Shaping a minibinder for a Mov34/MPN/PAD-1 family protein

A phenylalanine sits in a loop of our target, a Mov34/MPN/PAD-1 family protein from Gammaproteobacteria, offering its oily ring to a 66-residue minibinder. Every structure and outcome here comes from computer prediction, with nothing measured at the bench.

Target sequence: MDAITPENLKTMFEHGVRQYPQECCGMLFSNGGVHQATNIQQQLHEQNPEVYERGADMGYAFSISDIKLLANSFETPNPAVVIYHSHPDVGAYFSEEDKSKALFCGEPVYPVSYLVLDIRKGAPFGAKLFHFFDSDFHCTETFDEEGRRVNQLRTMST

Starting binder: GVDEIYNKDEVRVYMERRLKRGKGDIRSQIERFREEIEEVPPARRKYLQELADELEKLYERWRRRR

A model of the two together, with the target as the first chain:
Amino acid sequence: MDAITPENLKTMFEHGVRQYPQECCGMLFSNGGVHQATNIQQQLHEQNPEVYERGADMGYAFSISDIKLLANSFETPNPAVVIYHSHPDVGAYFSEEDKSKALFCGEPVYPVSYLVLDIRKGAPFGAKLFHFFDSDFHCTETFDEEGRRVNQLRTMST
Amino acid sequence: GVDEIYNKDEVRVYMERRLKRGKGDIRSQIERFREEIEEVPPARRKYLQELADELEKLYERWRRRR
Repeated sequence: MDAITPENLKTMFEHGVRQYPQECCGMLFSNGGVHQATNIQQQLHEQNPEVYERGADMGYAFSISDIKLLANSFETPNPAVVIYHSHPDVGAYFSEEDKSKALFCGEPVYPVSYLVLDIRKGAPFGAKLFHFFDSDFHCTETFDEEGRRVNQLRTMST
Repeated sequence: GVDEIYNKDEVRVYMERRLKRGKGDIRSQIERFREEIEEVPPARRKYLQELADELEKLYERWRRRR
């Protein structure tokens, strides 16, 4: 994902640190611009806990205005290419809950990759990018806490 | 999965995008969604049935405009 740079990943990490111990969420556009969204999951949970069982410490949700921003971007020269959110104290993995949120009847709701920020004890620990292909989400890129891509393993013959 | 619920606004906006492009078997997708609702806990069924009804209304309005 060429749109992810050390500079904008630092912006996303800072967003995750500010929201810790809650999840942050937002989107990255093809030109490298970052939109830092408001996570409304806590409000949804408080309004209807039987439907929204998770608070903002374990989930995220966009407002309707941010959903419209995201969806409308796909009709522009500067579409969203990544949805990001943070995992406080649990690591950068794409959970079954993250997968089910990203799909409707097995189809991706948005034509984007998902970036998960690893935020532990109020500090960034790295990030992983996930993309849907071959009927599942796969980790396609890994980043360190400074926003640099982690190199592939160098030893294949030993 | 029952641990995460569909966000009504996200699914409705997704469906509006699909209808605008006129692509795929949209009626069949809504039917599969109604079948999925039968598998969820009773506490969430009303919420998801309301969403399915909203998607059906969007589909019927789009079909009539063709």

That phenylalanine is the target's F104. Each candidate mutates the best binder so far, called the template. Mutated residues are always the binder's, and the partners they touch are the target's.

Problem: Y6 in the opening loop and F33 in helix 2 lie against the target's F104, while E36 grazes C105. What do Y6->H, F33->Q and E36->A do?

Solution: They are predicted to diminish binding sharply, and no reliable pose emerges. Making two greasy neighbors of F104 more polar may be the cause.

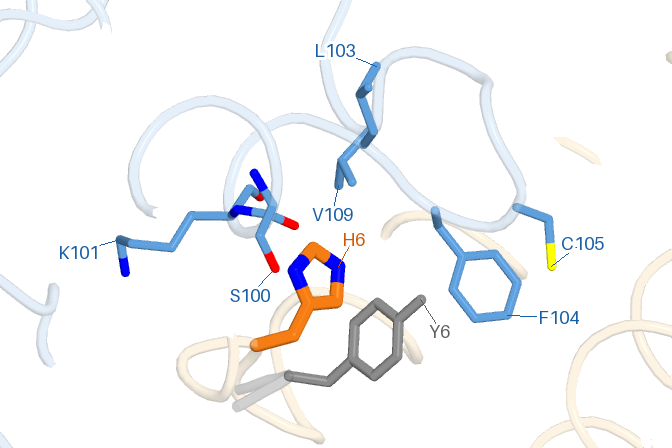
Y6->H near the target's L103, F104 and C105, with the old side chain gray, the new one orange and target residues blue. Throughout, dashed lines are the polar contacts of just the one model drawn; the text follows the consensus of the predictions, so the two can differ.

Problem: Y6 touches the target's F104. In helix 1, Y14 touches F104 and V109, and R17 reaches A71 and F74. How do Y6->K, Y14->R and R17->S fare?

Solution: The trio is predicted to impair binding severely. The binder shifts: K6 meets V51 and Y52, R14 meets V109 and Y110, and S17 keeps only A71. Taking both rings off F104 probably hurts.

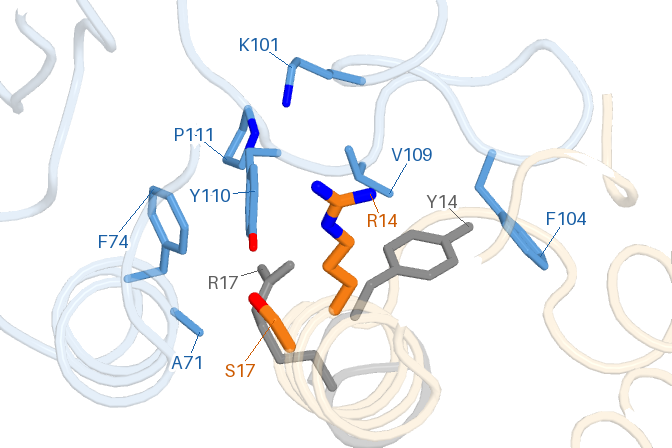
Y14->R and R17->S beside the target's A71, F74, F104 and V109.

Problem: E10 in helix 1 forms a salt bridge with the target's K101, hydrogen-bonds to Y110 and touches I67. In the opening loop, D3 has no steady partner and E4 brushes S100. What about D3->G, E4->R and E10->K?

Solution: Predicted binding drops steeply, leaving no dependable pose. A lysine facing K101 would plausibly turn attraction into repulsion.

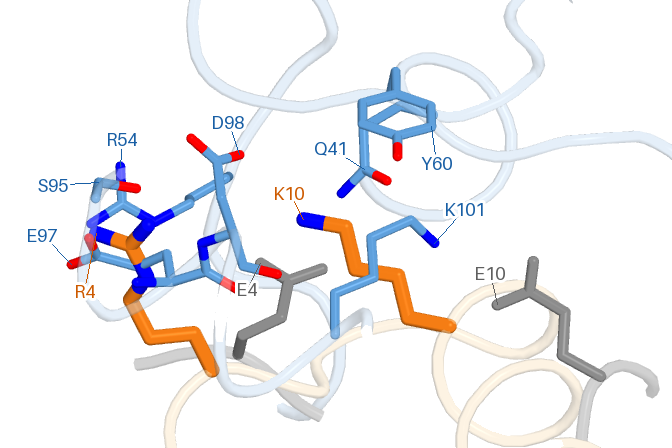
E10->K and E4->R, overlaid on the template's pose, near the target's E97, D98 and K101.

Problem: D9 in helix 1 rests against the target's I64. In helix 3, R44 pairs with E53, and Y47 touches V51 and hydrogen-bonds to Y52. What follows from D9->W, R44->I and Y47->R?

Solution: Together they are predicted to diminish binding greatly. With no trustworthy pose, added bulk and lost polar partnerships both remain suspects.

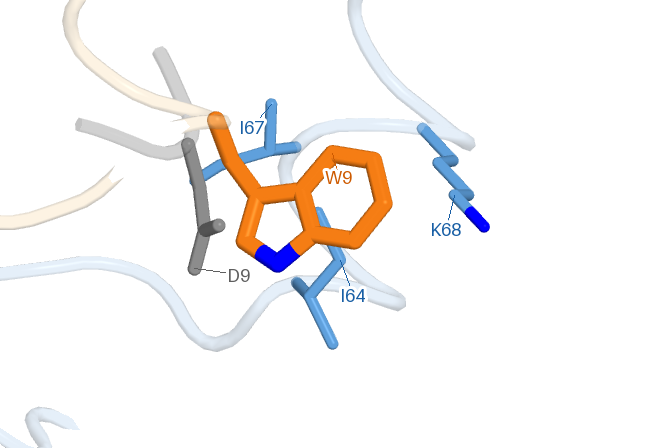
D9->W, overlaid on the template's pose, beside the target's I64, I67 and K68.

Problem: F33 touches the target's F104, and R44 pairs with E53. How about F33->Y and R44->N?

Solution: The pair is predicted to impair binding heavily, and the placement becomes uncertain. Asparagine cannot form the salt bridge, and tyrosine may push a hydroxyl into greasy surroundings.

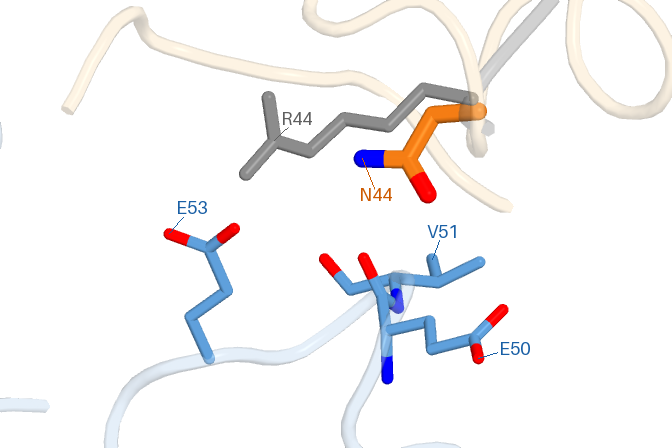
R44->N, overlaid on the template's pose, near the target's E50, V51 and E53.

Problem: D3 lacks a steady partner, while Y47 engages the target's V51 and Y52. What comes of D3->E and Y47->W?

Solution: They are predicted to diminish binding. E3 stays unpartnered, and W47 keeps V51 but loses the hydrogen bond to Y52, the likeliest cost.

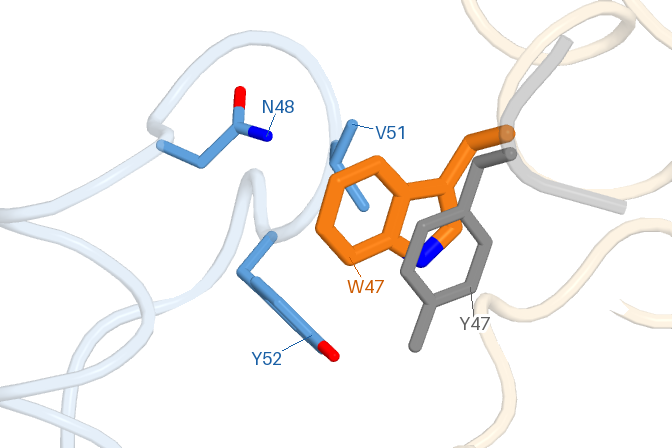
Y47->W beside the target's N48, V51 and Y52.

Problem: V11 in helix 1 touches the target's F104, and the loop residue P41 has no steady contact. What do V11->I and P41->D bring?

Solution: This candidate is predicted to boost binding and becomes the template. I11 still touches F104, and D41 finds no lasting partner. Isoleucine's extra carbon may fit the ring more snugly, though neither mutation is tested alone.

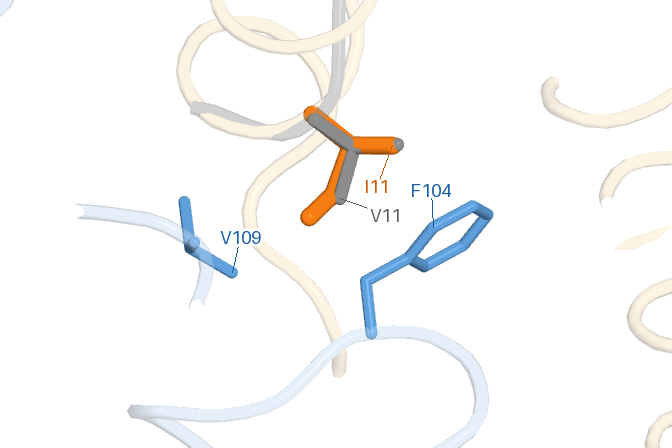
V11->I beside the target's F104 and V109.

Problem: E4 now touches the target's E97, E10 holds K101 and Y110, and Y47 engages V51 and Y52. What happens with E4->D, E10->D and Y47->F?

Solution: These small changes are predicted to impair binding drastically, with no convincing pose. Aspartate may be too short to bridge to K101, and phenylalanine has no hydroxyl for Y52.

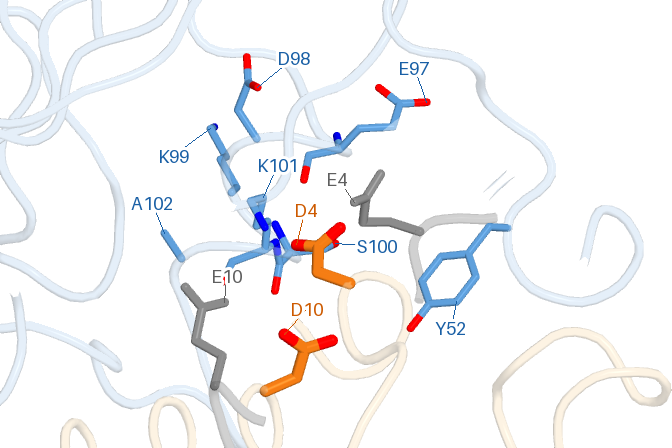
E10->D and E4->D, overlaid on the template's pose, near the target's E97, S100 and K101.

Problem: I5 in the opening loop leans on the target's V51 and Y52, and R18 in helix 1 pairs with E107. Where do I5->N and R18->K lead?

Solution: Predicted binding is essentially unchanged, so the template stays. K18 keeps the salt bridge. N5 instead touches K101 and hydrogen-bonds to E97's backbone, apparently an even trade.

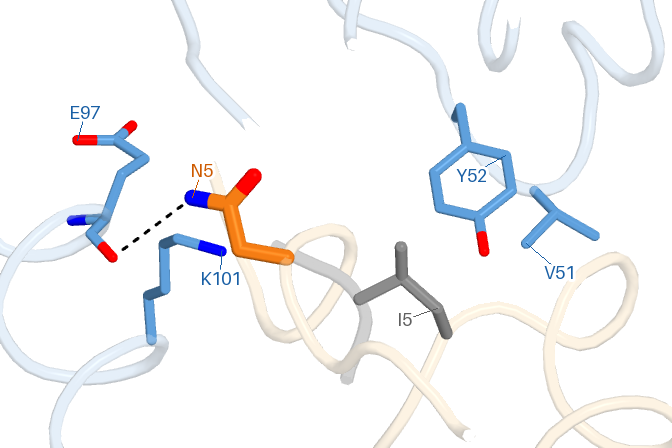
I5->N among the target's V51, Y52, E97 and K101.

Problem: E4 touches the target's E97, M15 in helix 1 skims F104, and F33 lies against it. What do E4->K, M15->V and F33->L change?

Solution: Binding is predicted to hold about level, and the template is kept. K4 just brushes S100, V15 has no steady contact, and L33 only grazes F104 and C105. The binder's L55 also leaves F104, but its R17 and R21 gain salt bridges to the target's E75, perhaps compensating.

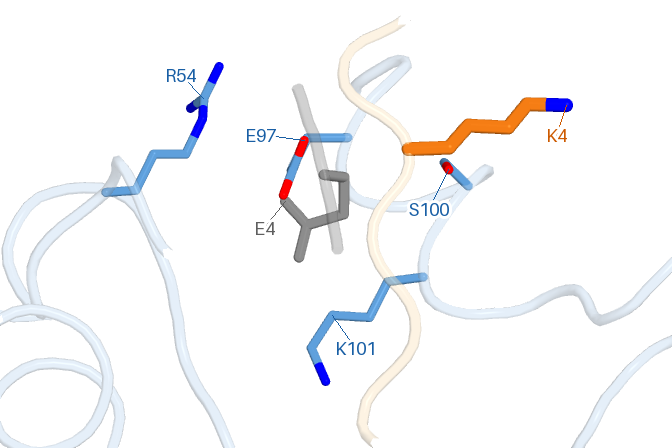
E4->K near the target's R54, E97, S100 and K101.

Problem: I11 touches the target's F104, and E36 in helix 2 now touches C105. How do I11->V and E36->Q perform?

Solution: The two are predicted to impair binding. V11 still reaches F104, while Q36 loses C105. This fits a preference for isoleucine, but the lost contact could also matter.

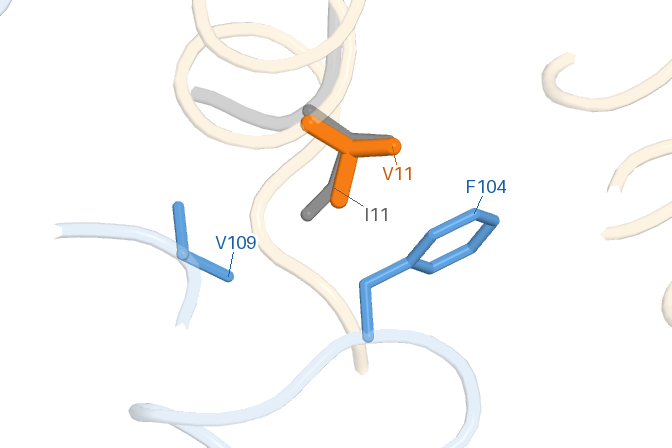
I11->V beside the target's F104 and V109.

Problem: Y6 and I11 both meet the target's F104. What about Y6->K and I11->W?

Solution: A large loss of binding is predicted, and no pose is credible. Lysine again removes a ring from F104, and tryptophan may overcrowd the space.

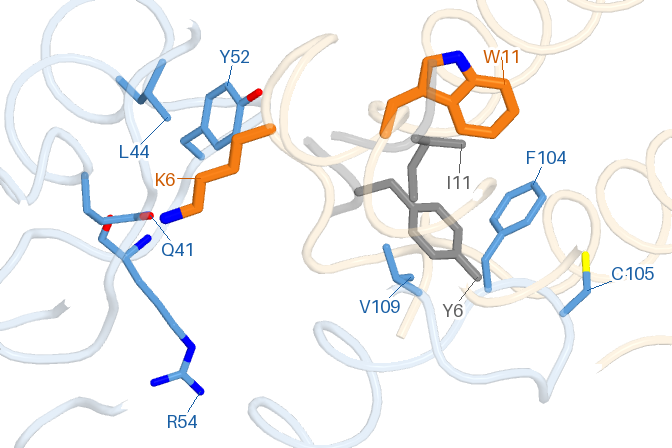
Y6->K and I11->W, overlaid on the template's pose, near the target's Y52, F104 and V109.

Problem: R17 touches the target's A71 and F74 and hydrogen-bonds to V109's backbone. R32 in helix 2 skims C105 and E107. What results from R17->M and R32->K?

Solution: This pairing is predicted to diminish binding. M17 keeps A71 and F74 and adds Y110, while K32 grazes only C105. Methionine cannot supply arginine's hydrogen bond, which may outweigh the extra packing.

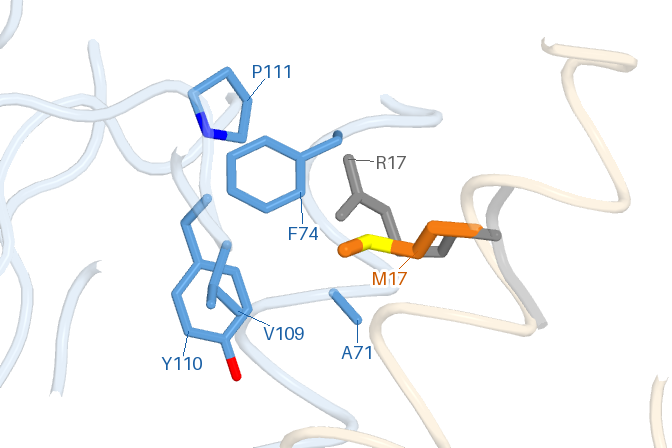
R17->M beside the target's A71, F74, V109 and Y110.

Problem: D3 sits near the target's like-charged E97, and I5 touches V51 and Y52. What do D3->N and I5->S do?

Solution: They are predicted to improve binding, and both enter the template. N3 hydrogen-bonds to E97 and S100 and touches K101, while S5 keeps V51 and Y52. The binder's Y6 gains hydrogen bonds to Y52 and L103, and its N7 gains one to F62. Relieving repulsion and trimming bulk may let the loop settle.

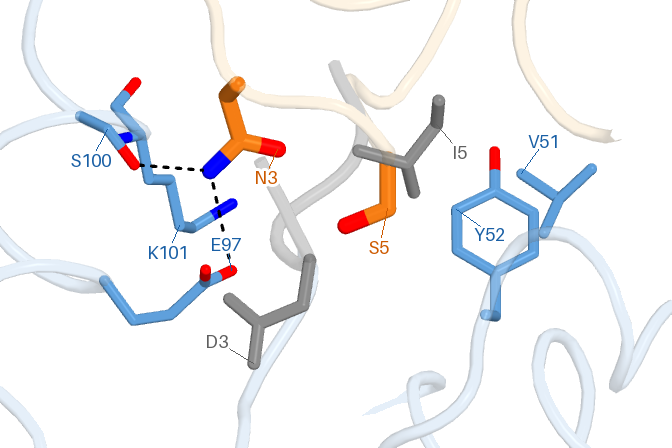
D3->N and I5->S near the target's V51, Y52, E97 and S100, with the old binder overlaid on the new pose.

Problem: E10 holds the target's K101 and Y110, and V13 in helix 1 touches I67. How do E10->L and V13->I fare?

Solution: Binding is predicted to suffer badly. I13 keeps I67, and L10 touches V109 and Y110, but the salt bridge and hydrogen bond vanish, along with several opening-loop contacts. Greasy contact seems a poor substitute for glutamate's charge.

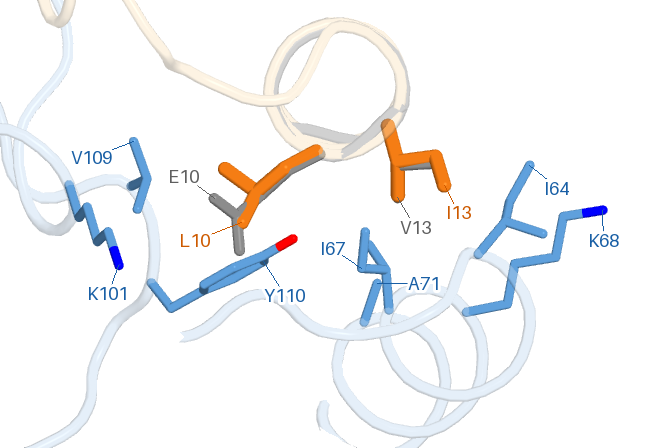
E10->L and V13->I near the target's I67, K101, V109 and Y110.

Problem: V2 in the opening loop has no steady partner, and Y47 engages the target's V51 and Y52. What follows from V2->K and Y47->Q?

Solution: The combination is predicted to impair binding markedly. K2 skims S100, Q47 keeps only V51, and the binder's N3 loses its hydrogen bonds. Disruption at either spot could be responsible.

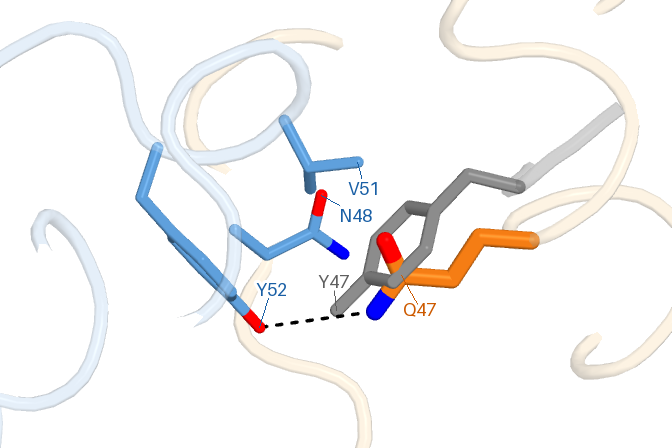
Y47->Q beside the target's N48, V51 and Y52.

Problem: N7 in the opening loop hydrogen-bonds to the backbone of the target's F62. Q29 in helix 2 touches F104 and C105, and R44 engages E53 and E50's backbone. What about N7->Q, Q29->M and R44->K?

Solution: These are predicted to boost binding, and all join the template. Q7 keeps its hydrogen bond and adds L44 and A61. M29 offers the same partners a greasier side chain. K44 keeps the salt bridge, trading E50 for V51. Better packing with polar anchors preserved probably helps, though the credit cannot be divided.

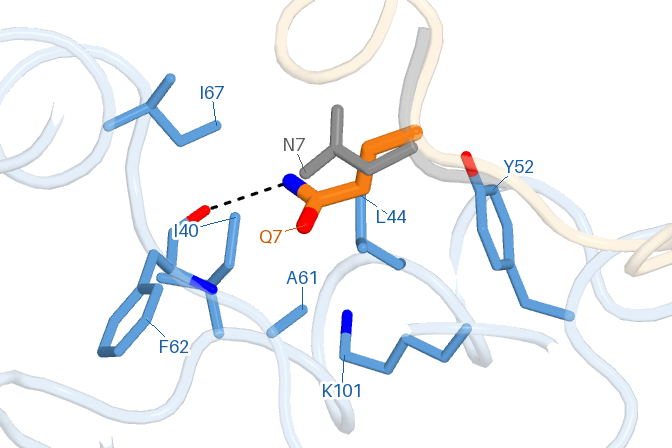
N7->Q among the target's L44, Y52, A61 and F62.

That candidate is the best overall, with a confidently modelled interface and far better predicted binding than the start. It carries D3->N, I5->S, N7->Q, V11->I, Q29->M, P41->D and R44->K.

Final binder: GVNESYQKDEIRVYMERRLKRGKGDIRSMIERFREEIEEVDPAKRKYLQELADELEKLYERWRRRR

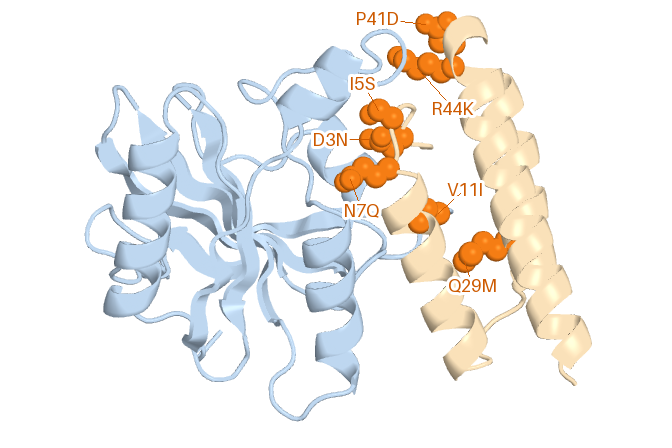
The final complex, with the target pale blue, the binder pale orange and side chains that differ from the start as orange spheres.

So what does this target want? The predictions favor a hydrophobic cradle for its F104, built from the binder's Y6, I11, Y14, M29, F33 and L55, with some room for leucine at position 33. Around it, they favor glutamate at binder position 10 for K101 and Y110, tyrosine at 47 for V51 and Y52, arginine at 17 beside A71 and F74, and positive charges at 18 and 44 for E107 and E53. In the opening loop they favor a neutral hydrogen bonder at 3, a small residue at 5 and glutamine at 7.

Since mutations always come in groups, each preference is an inference. The predictions argue against making the cradle polar, crowding it with tryptophan, or replacing E10 or Y47, even with close chemical relatives.